Target, an NlpC/P60 domain-containing protein from Pseudomonadota: MDIPYRYGGNTPKGGFDCSGLIVYVYNKAAGIKLPRTIQLMSTKGRSIEGQPPAPGDLVFFNTTGEKYSHAGIYVGQGRFVHAPSAGGTVRLDYITSPYWAAKFTEARRITP

Starting binder, a nanobody: EVQLVESGGGLVQAGGSLRLSCVASGIATRKQLNAWYRQPPGNERDWVATIFYIVRTFADSVKGRFTVSRDNAKNTLYLQMNSLEPEDTATYYCWDLIKHIWGQGTLVTVSS

The predicted pose of the binder on its target:
């Protein structure tokens, strides 16, 4: 996945920021409309209370000193897809890597 | 109510190919999201692939050999398995990421 990170981006052609990727994919894949900001997304669905995430769950991280400052979509085998930051591209990372594990806030399940 | 039915399993020689199908019975609201899992004999279910619209991810053990596709007219998701190895022997399950439901499974046996 070589789609660039783009602040405010929400399309594959224009690039994505982290919340824009999630909004796009959930709308296109399931017709589910999520809020545009990570903070508002964190109020949707239900917390899985520390249980292992399943594919489709949102995973939230503290990258700025605030809990819910970054997010991605869990996709299996400890990996999540996200648009990480300016200068990067949409990619997979491991929740269990030292960097992401240290910043993990929670996972939430979007259900109908 | 949505039910998932897998098909296309069977006996195949190592190096061969199989194409598995996952059909949602009735009219499903889900568009392009699913996961494939497999359960080798005597083992737990292992994640194989996640399809989430433009996001398609694979377990490391099958990357480059397995691909996924969808026939929207038939509401069918496919798992194309190439260069099969005896360790690919398992019951393969389709899983709905939103409803969290499993199909009944289809057995794949790869002989050497």
């Amino acid at each position: 996945m070589d789609i660039p990170y783009r602040y405010g981006g929400n399309t594959p052609k224009g690039g994505f920021d982290c919340s824009g990727l999630i909004v796009y994919v959930y709308n296109k894949a399931a017709g589910i409309k999520l809020p545009r900001t990570i903070q508002l997304m964190s109020t949707k669905g239900r917390s899985i209370e520390g249980q292992p995430p399943a594919p489709g769950d949102l995973v939230f991280f503290n990258t700025t000193g605030e809990k819910y400052s970054h997010a991605g979509i869990y996709v299996g085998q400890g990996r999540f897809v996200h648009a990480p930051s300016a200068g990067g591209t949409v990619r997979l990372d491991y929740i269990t890597s030292p960097y992401w594990a240290a910043k993990f806030t929670e996972a939430r399940r979007i259900t109908p | 109510e949505v039910q998932l039915v897998e098909s296309g399993g069977g006996l195949v020689q190592a190096g061969g190919s199989l194409r598995l199908s996952c059909v949602a019975s009735g009219i499903a609201t889900r568009k392009q999201l699913n996961a494939w899992y497999r359960q080798p004999p005597g083992n737990e279910r292992d994640w194989v692939a996640t399809i989430f619209y433009i996001v398609r991810t694979f377990a490391d053990s099958v990357k480059g050999r397995f691909t996924v596709s969808r026939d929207n007219a038939k509401n069918t998701l496919y798992l194309q398995m190439n260069s099969l190895e005896p360790e690919d022997t398992a019951t393969y399950y389709c899983w709905d990421l939103i409803k969290h439901i499993w199909g009944q499974g289809t057995l794949v046996t790869v002989s050497s």

NlpC/P60 domains are best known as cysteine peptidases that cut peptides in bacterial cell walls. The sequence here may be just one domain of a longer protein. Both chains are numbered sequentially from their first residue, so the nanobody's numbers do not follow an antibody numbering scheme.

The site combines a helical stretch of the target (Leu21 to Ala30), strands around Ile73 to Val81, and loops that include Ala54, Pro55 and Arg109. Much of it is greasy, with a few charged residues: Lys28, Asp57, Arg79 and Arg109.

In the starting model, the binder's CDR2 did much of the work. Phe52 and Tyr53 lay against the helix, while Thr50 and Thr57 hydrogen-bonded to the backbone of the target's Val75. Framework residue Trp47 covered the same strand, and Asp60 formed a salt bridge with Arg79. CDR1 met the helix near Ala29, and CDR3 placed Trp95 and Leu97 on Pro55 and His100 on Arg109.

Every structure and every verdict below was computed; nothing was measured in a laboratory. Each swap was made on the running best, the most favored design up to that point.

## Trial 1: T57S

Thr57, in CDR2, used its side chain to hydrogen-bond to the backbone of the target's Val75 and also packed against Val75 and Leu92. The swap to serine kept the hydroxyl but removed a methyl group.

The modelled interface deteriorated, and the starting design remained the running best. Ser57 still touched Val75, but the hydrogen bond and the Leu92 contact were gone. The missing methyl probably cost some greasy contact with the strands.

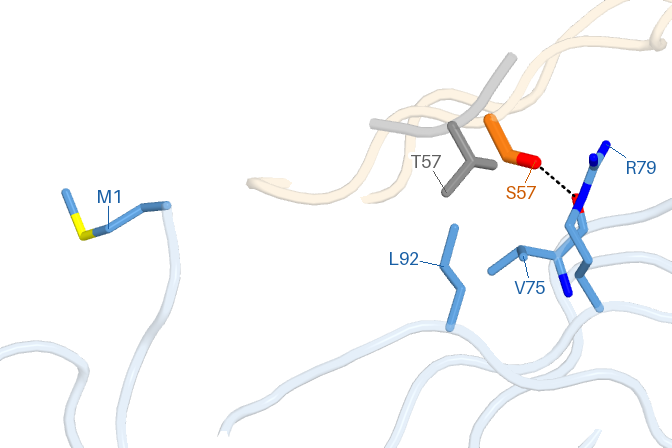
Close-up of T57S with the target's Met1, Val75, Arg79 and Leu92; the old side chain is gray, the new one orange and the target's residues blue. In every panel, a dashed line is a polar contact in that particular model; a bond that most other predictions lack is treated as absent in the text.

## Trial 2: Q32V

Gln32, in CDR1, was joined to the target's Ala29 by a hydrogen bond between the two backbones. Valine replaced its polar side chain with a short, greasy one.

This swap was strongly disfavored by the calculation, so the running best did not change. The model offered no trustworthy placement for Val32. Since valine also has a backbone that could form such a bond, the reason for the drop stays open.

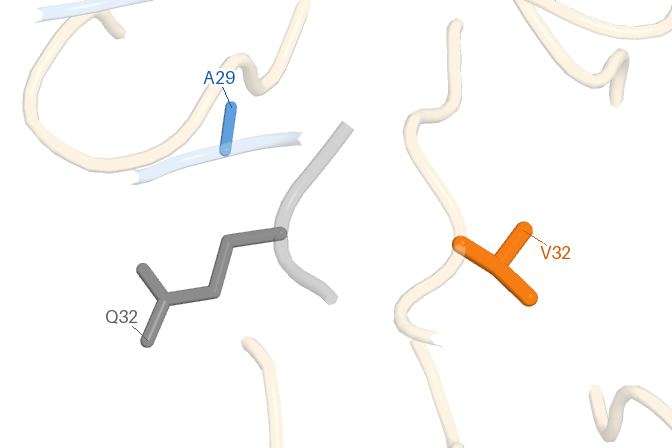
Close-up of Q32V, with the variant laid onto the earlier design's pose, beside the target's Ala29.

## Trial 3: F58I

Phe58, near the end of CDR2, contributed a backbone hydrogen bond to the target's Arg79. Its ring had no notable packing of its own. Isoleucine is smaller and not aromatic.

The variant ranked lower and was set aside. Its arrangement at the interface could not be modelled reliably, so no contact explains the result.

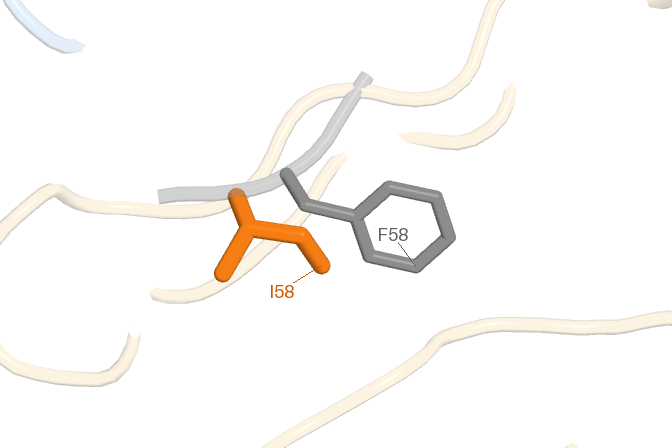
Close-up of F58I, with no target residue close enough to be drawn.

## Trial 4: W95F

Trp95, at the start of CDR3, packed on the target's Ala54 and Pro55. Phenylalanine kept an aromatic ring but gave up much of the surface.

The calculation predicted this to be very harmful, and the running best stood. No dependable pose emerged for Phe95. A plausible reading is that the smaller ring could not cover the loop as tryptophan did.

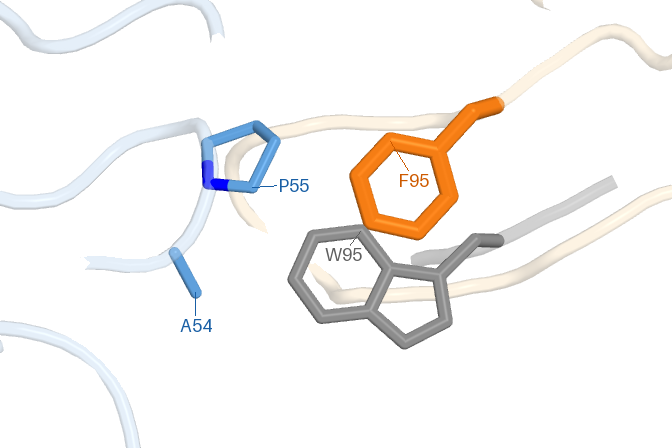
Close-up of W95F with the target's Ala54 and Pro55.

## Trial 5: L97E

Leu97, also in CDR3, rested on the target's Pro55. Glutamate put a negative charge in place of a greasy side chain.

The variant ranked far lower, leaving the running best as it was. The model did not settle on a reliable position for Glu97. The likely problem was a charge placed against a nonpolar proline.

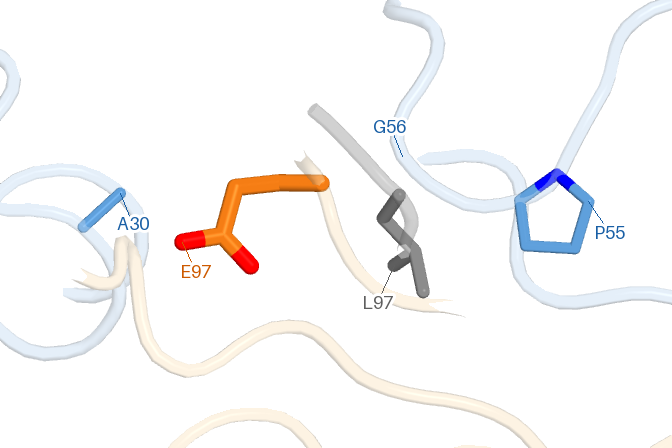
Close-up of L97E, with the variant laid onto the earlier design's pose, near the target's Ala30, Pro55 and Gly56.

## Trial 6: F52L

Phe52, in CDR2, packed on the target's Val25, Tyr26, Ala29 and Ile73, linking helix and strand. Leucine stayed greasy but was smaller and lacked the ring.

The modelled interface improved, and F52L was carried forward in the new running best. Leu52 itself kept only Ile73, while the binder's Leu33 gained contact with Tyr26. Perhaps the smaller side chain let the neighboring loops fit better, though Leu52's own contacts do not show why the design gained.

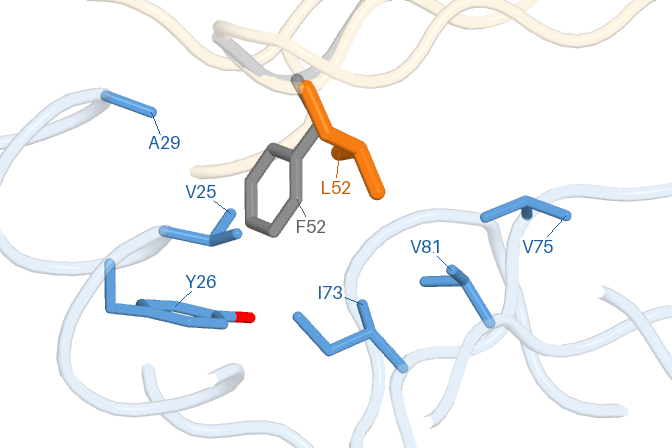
Close-up of F52L with the target's Val25, Tyr26, Ala29, Ile73, Val75 and Val81.

## Trial 7: I98L

In the new running best, Ile98 of CDR3 packed on the target's Ala30 and Thr111, and its backbone hydrogen-bonded to Thr111. Leucine has the same size and greasiness but a different branching pattern.

The swap was predicted to be harmless, with no clear gain, so Ile98 stayed. Leu98 moved its packing to Ile32 and lost the Thr111 hydrogen bond. One greasy contact probably stood in for another.

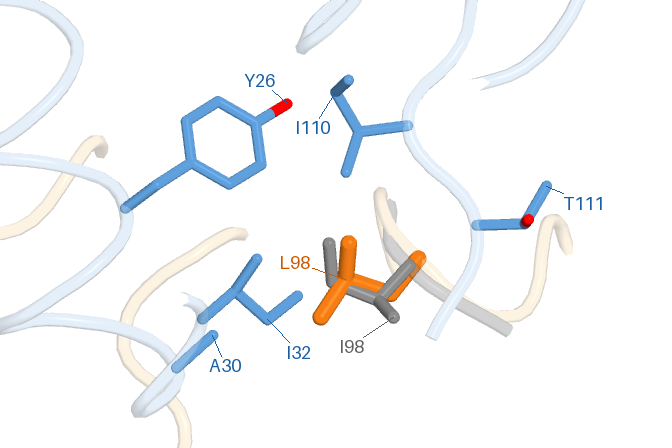
Close-up of I98L with the target's Tyr26, Ala30, Ile32, Ile110 and Thr111.

## Trial 8: L33D

Leu33, in CDR1, packed on the target's Tyr26 and Ala29. Aspartate was a drastic change, from greasy to negatively charged.

Even so, the design ranked about level with the running best, which kept its leucine. Asp33 still touched Ala29, but the backbone bond between Gln32 and Ala29 disappeared. Elsewhere, Leu52 picked up Val25, and Tyr53 exchanged Lys28 and Ala29 for Leu21. These rearrangements may have offset one another.

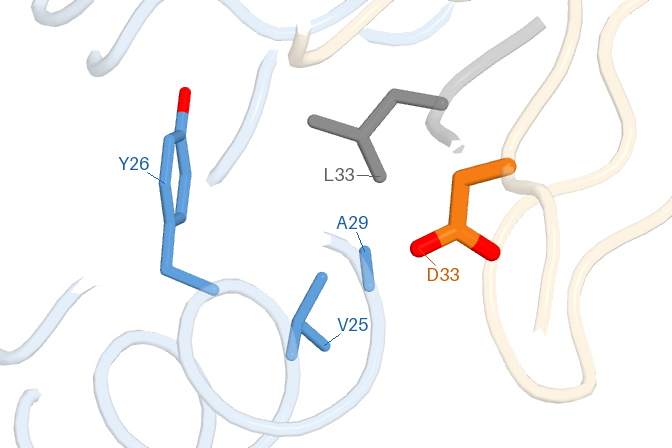
Close-up of L33D with the target's Val25, Tyr26 and Ala29.

## Trial 9: H100Y

His100, late in CDR3, packed on the target's Arg109. Tyrosine offered a larger aromatic ring with a hydroxyl.

The calculation neither favored nor disfavored the swap, and histidine was retained. Tyr100 still packed on Arg109 and added hydrogen bonds to Asp57 and Arg109. Either aromatic side chain seemed able to serve beside the arginine, but the extra bonds brought no predicted advantage.

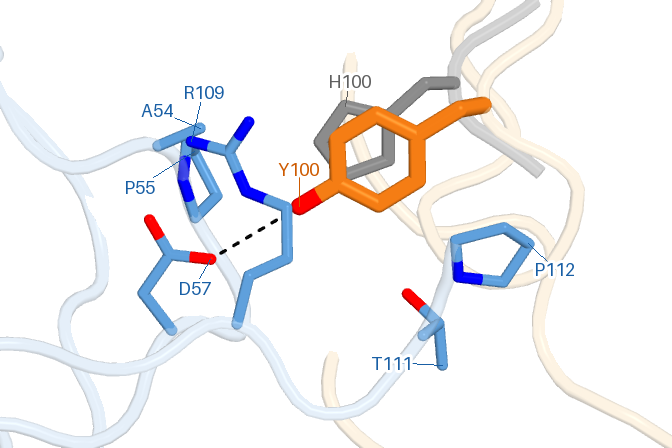
Close-up of H100Y with the target's Ala54, Pro55, Asp57, Arg109, Thr111 and Pro112.

## Trial 10: L52I

This swap returned to position 52, where Leu52 packed on the target's Ile73. Isoleucine matches leucine in size and greasiness, so the test was mostly one of shape.

The modelled interface deteriorated, and Leu52 stayed in the running best. Ile52 touched Val25 instead of Ile73, and the binder's Leu33 lost Tyr26. Isoleucine's branching, closer to the backbone, probably suited this spot less well.

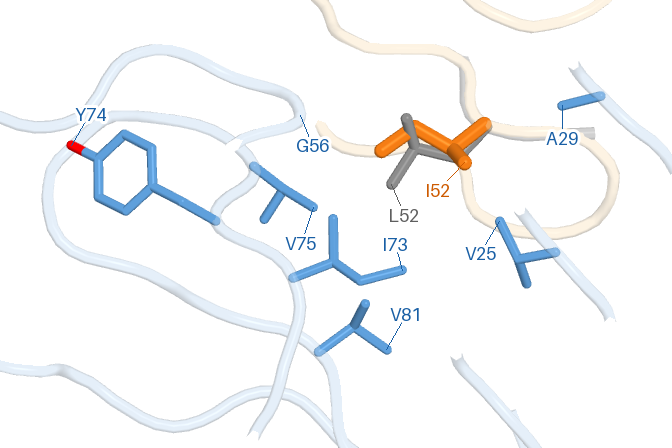
Close-up of L52I with the target's Val25, Ala29, Gly56, Ile73, Tyr74, Val75 and Val81.

## Trial 11: L97Y

Leu97 packed on the target's Pro55. Tyrosine was larger, aromatic and able to hydrogen-bond.

Despite a much broader set of contacts, the variant ranked on a par with the running best, and leucine remained. Tyr97 packed across Tyr26, Pro55, Gly56, Asp57, Arg109 and Thr111. It also hydrogen-bonded to Tyr26, Asp57 and the backbone of Ile110, while its own backbone bonded to Thr111. Leu33 lost Tyr26 in exchange, but that alone hardly explains why so much new contact brought no predicted gain.

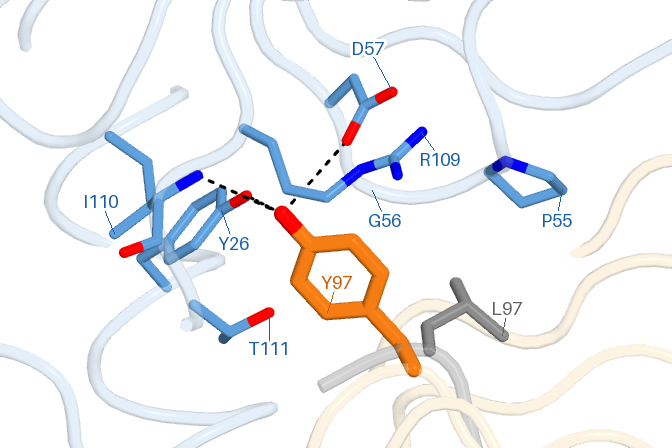
Close-up of L97Y with the target's Tyr26, Pro55, Gly56, Asp57, Arg109, Ile110 and Thr111.

## Trial 12: T57M

In the running best, Thr57 packed on the target's Val75 and Leu92. Methionine was longer, greasier and without a hydroxyl.

The swap was predicted to be harmful, so threonine stayed. Met57 reached Met1, Val81, Arg91 and Leu92 but left Val75, and the binder's Asp60 lost its backbone hydrogen bond to Gln77. The longer side chain probably disturbed the fit along the strands.

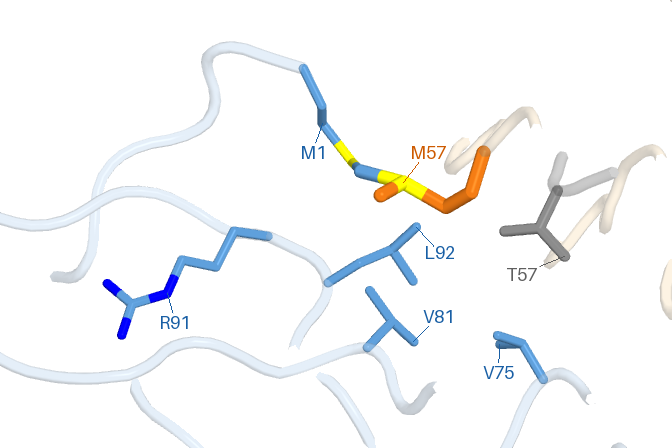
Close-up of T57M with the target's Met1, Val75, Val81, Arg91 and Leu92.

## Trial 13: L52Y

Leu52 still packed on the target's Ile73. Tyrosine brought back an aromatic ring at this position, now with a polar hydroxyl.

The variant ranked far lower, and the running best held. It gave no dependable pose. The starting design had carried a phenylalanine here, so the added hydroxyl, in greasy surroundings, is a more likely culprit than the ring itself.

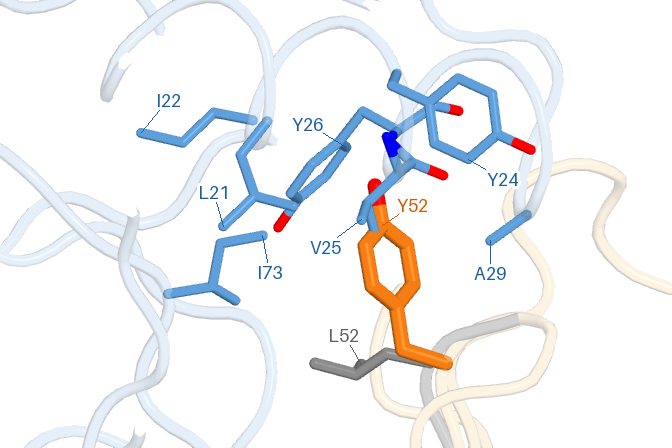
Close-up of L52Y, with the variant laid onto the earlier design's pose, near the target's Leu21, Ile22, Tyr24, Val25, Tyr26, Ala29 and Ile73.

## Trial 14: T57F

Thr57 again started from its contacts with the target's Val75 and Leu92. Phenylalanine was a much bulkier replacement.

The calculation strongly disfavored it, and Thr57 was kept. Phe57 packed on Val81, Val90, Arg91 and Leu92, but the backbone bond between Gln32 and Ala29 was lost, as were Leu33's contact with Tyr26 and Trp47's with Gly76. The ring was probably too large to fit without shifting the rest of the binder.

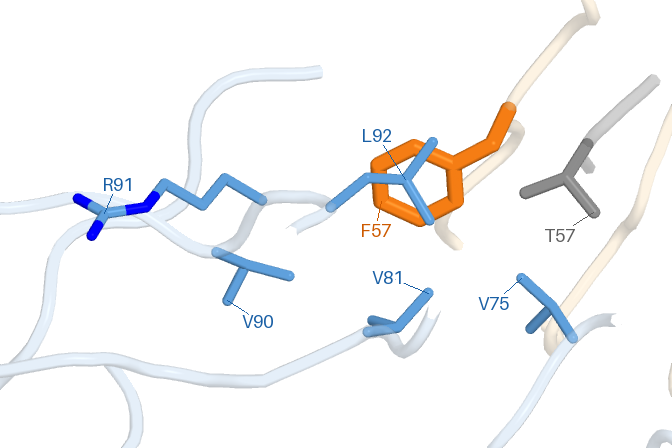
Close-up of T57F with the target's Val75, Val81, Val90, Arg91 and Leu92.

## Trial 15: Y53A

Tyr53, in CDR2, packed on the helix at the target's Tyr24, Lys28 and Ala29. Alanine removed nearly all of that side chain.

The swap was predicted to be helpful, and Y53A joined F52L in the new running best. Ala53 touched only Val25. Around it, the binder's Lys31 gained a hydrogen bond to the backbone of Lys28, Leu52 reached Ala29 and Ile54 reached Phe16. Gln32 and Leu33 lost their contacts with the helix. Removing the bulk may have let neighboring residues settle closer to the target.

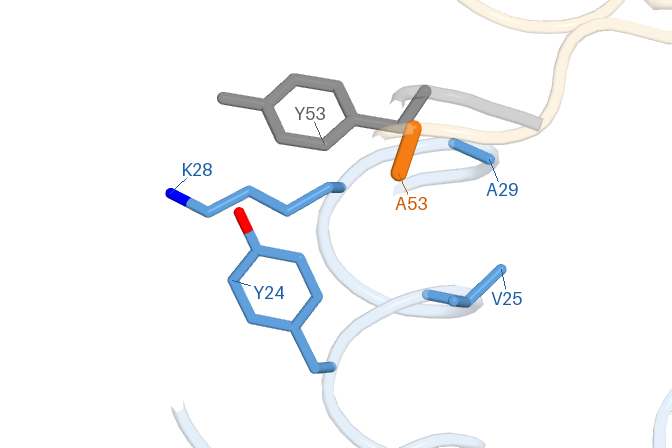
Close-up of Y53A with the target's Tyr24, Val25, Lys28 and Ala29.

## Trial 16: L97D

In the updated running best, Leu97 made only glancing contact with the target's Tyr26, Ala30, Pro55 and Gly56. Aspartate was shorter and negatively charged.

The modelled interface deteriorated sharply, and leucine was retained. Asp97 hydrogen-bonded to Thr111 through both side chain and backbone, and Gln32 regained its bond to Ala29. Against that, Lys31, Leu52 and Ile54 lost the contacts that had appeared with Y53A. A charge in mostly nonpolar surroundings again seems the likeliest problem.

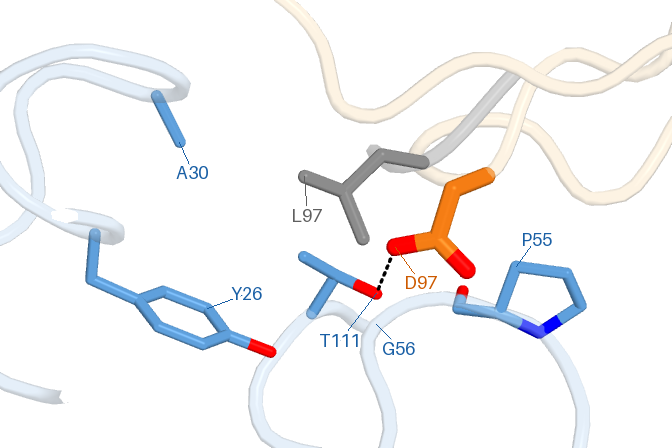
Close-up of L97D with the target's Tyr26, Ala30, Pro55, Gly56 and Thr111.

## Trial 17: H100D

His100 now both packed on and hydrogen-bonded to the target's Arg109. Aspartate offered a charge opposite to the arginine's, but no ring.

The swap was predicted to be severely harmful, and the running best was unchanged. Asp100 held no lasting contact with the target. Lys31 lost its bond to Lys28, and the binder's Ala35 and Tyr37 came away from Pro55. Opposite charge evidently did not make up for the lost ring in this model.

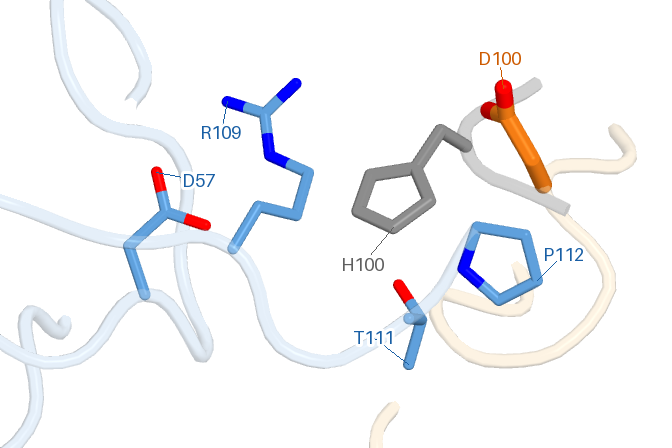
Close-up of H100D with the target's Asp57, Arg109, Thr111 and Pro112.

## Trial 18: N34Y

Asn34, in CDR1, only grazed the target's Pro55. Tyrosine was far larger and aromatic.

The variant ranked about even with the running best, so asparagine stayed. Tyr34 made no stable contact itself. Nearby, Leu52 traded Ala29 for Ile73, Ile54 gained Pro12 and Leu97 gained Pro55, while Lys31 lost its bond to Lys28 and Ala35 lost Pro55. The gains and losses may simply have balanced.

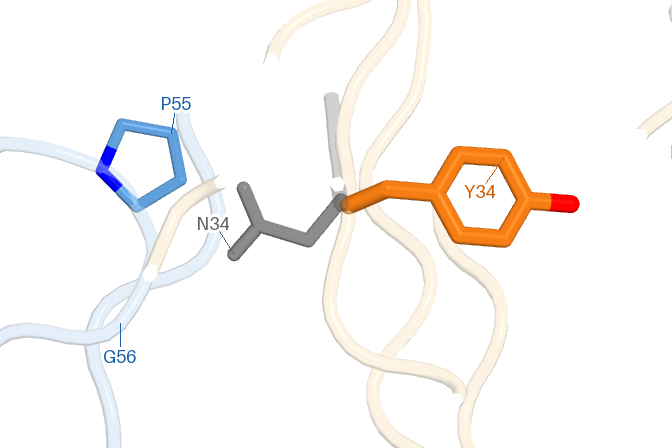
Close-up of N34Y with the target's Pro55 and Gly56.

## Trial 19: F58V

Phe58 had only slight contact with the target's Gln77 and Arg79 in the running best. Valine was smaller and not aromatic.

The calculation judged the swap harmless but no better, and phenylalanine stayed. Val58 made a backbone hydrogen bond to Arg79, while Lys31 lost its bond to Lys28, Leu52 lost Ala29 and Thr57 lost Leu92. With so little riding on the original ring, a small net effect is plausible.

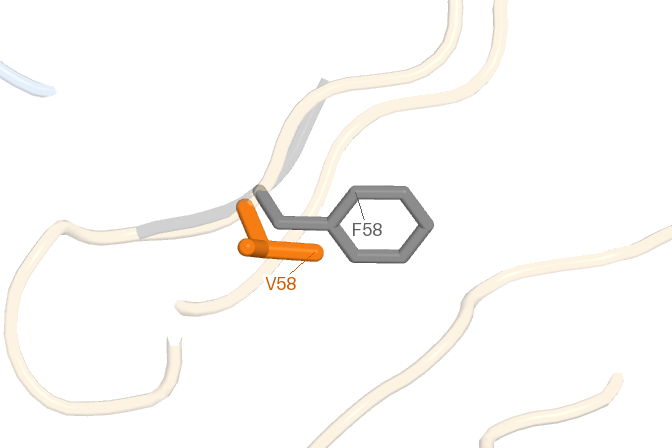
Close-up of F58V, with no target residue close enough to be drawn.

## The final design

The overall best was the starting nanobody with F52L/Y53A: EVQLVESGGGLVQAGGSLRLSCVASGIATRKQLNAWYRQPPGNERDWVATILAIVRTFADSVKGRFTVSRDNAKNTLYLQMNSLEPEDTATYYCWDLIKHIWGQGTLVTVSS

It was predicted to be far better than the start, although its modelled interface inspires only moderate confidence.

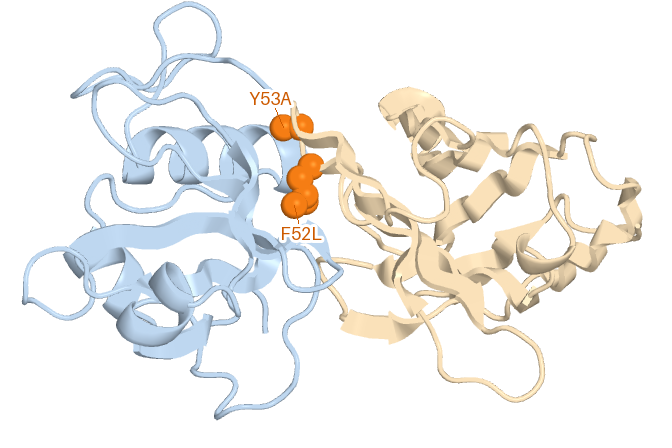
The whole final complex, with the target in pale blue, the binder in pale orange and the side chains changed from the start, F52L and Y53A, as orange spheres.

## What this target wants from a binder

The predictions favor a compact, greasy CDR2 against the helix and strands. At position 52, leucine did best, ahead of phenylalanine and isoleucine, with tyrosine far behind. At 53, alanine beat tyrosine, though no other small residue was tried. Position 57 favored threonine: serine was worse, as was methionine, and phenylalanine was worse still.

In CDR3, keep tryptophan at 95 over Ala54 and Pro55; phenylalanine was a poor substitute. Position 97 accepted leucine or tyrosine, but both acidic residues were strongly disfavored. Beside Arg109, position 100 accepted histidine or tyrosine, but not aspartate. Isoleucine and leucine were interchangeable at 98.

CDR1 was mixed. Positions 33 and 34 tolerated large changes, but valine at 32 was strongly disfavored for reasons that remain unclear. Position 58 is also unsettled: isoleucine hurt the starting design, while valine was harmless in a later one. Trp47, Thr50 and Asp60 kept their main contacts from start to finish, but were never varied, so their importance is only inferred.

Above all, avoid acids near Pro55 and Arg109, and avoid bulk at 57. More contact did not reliably mean a better prediction: tyrosine at 97 touched much more of the target without ranking higher, and alanine at 53 touched less and ranked above tyrosine.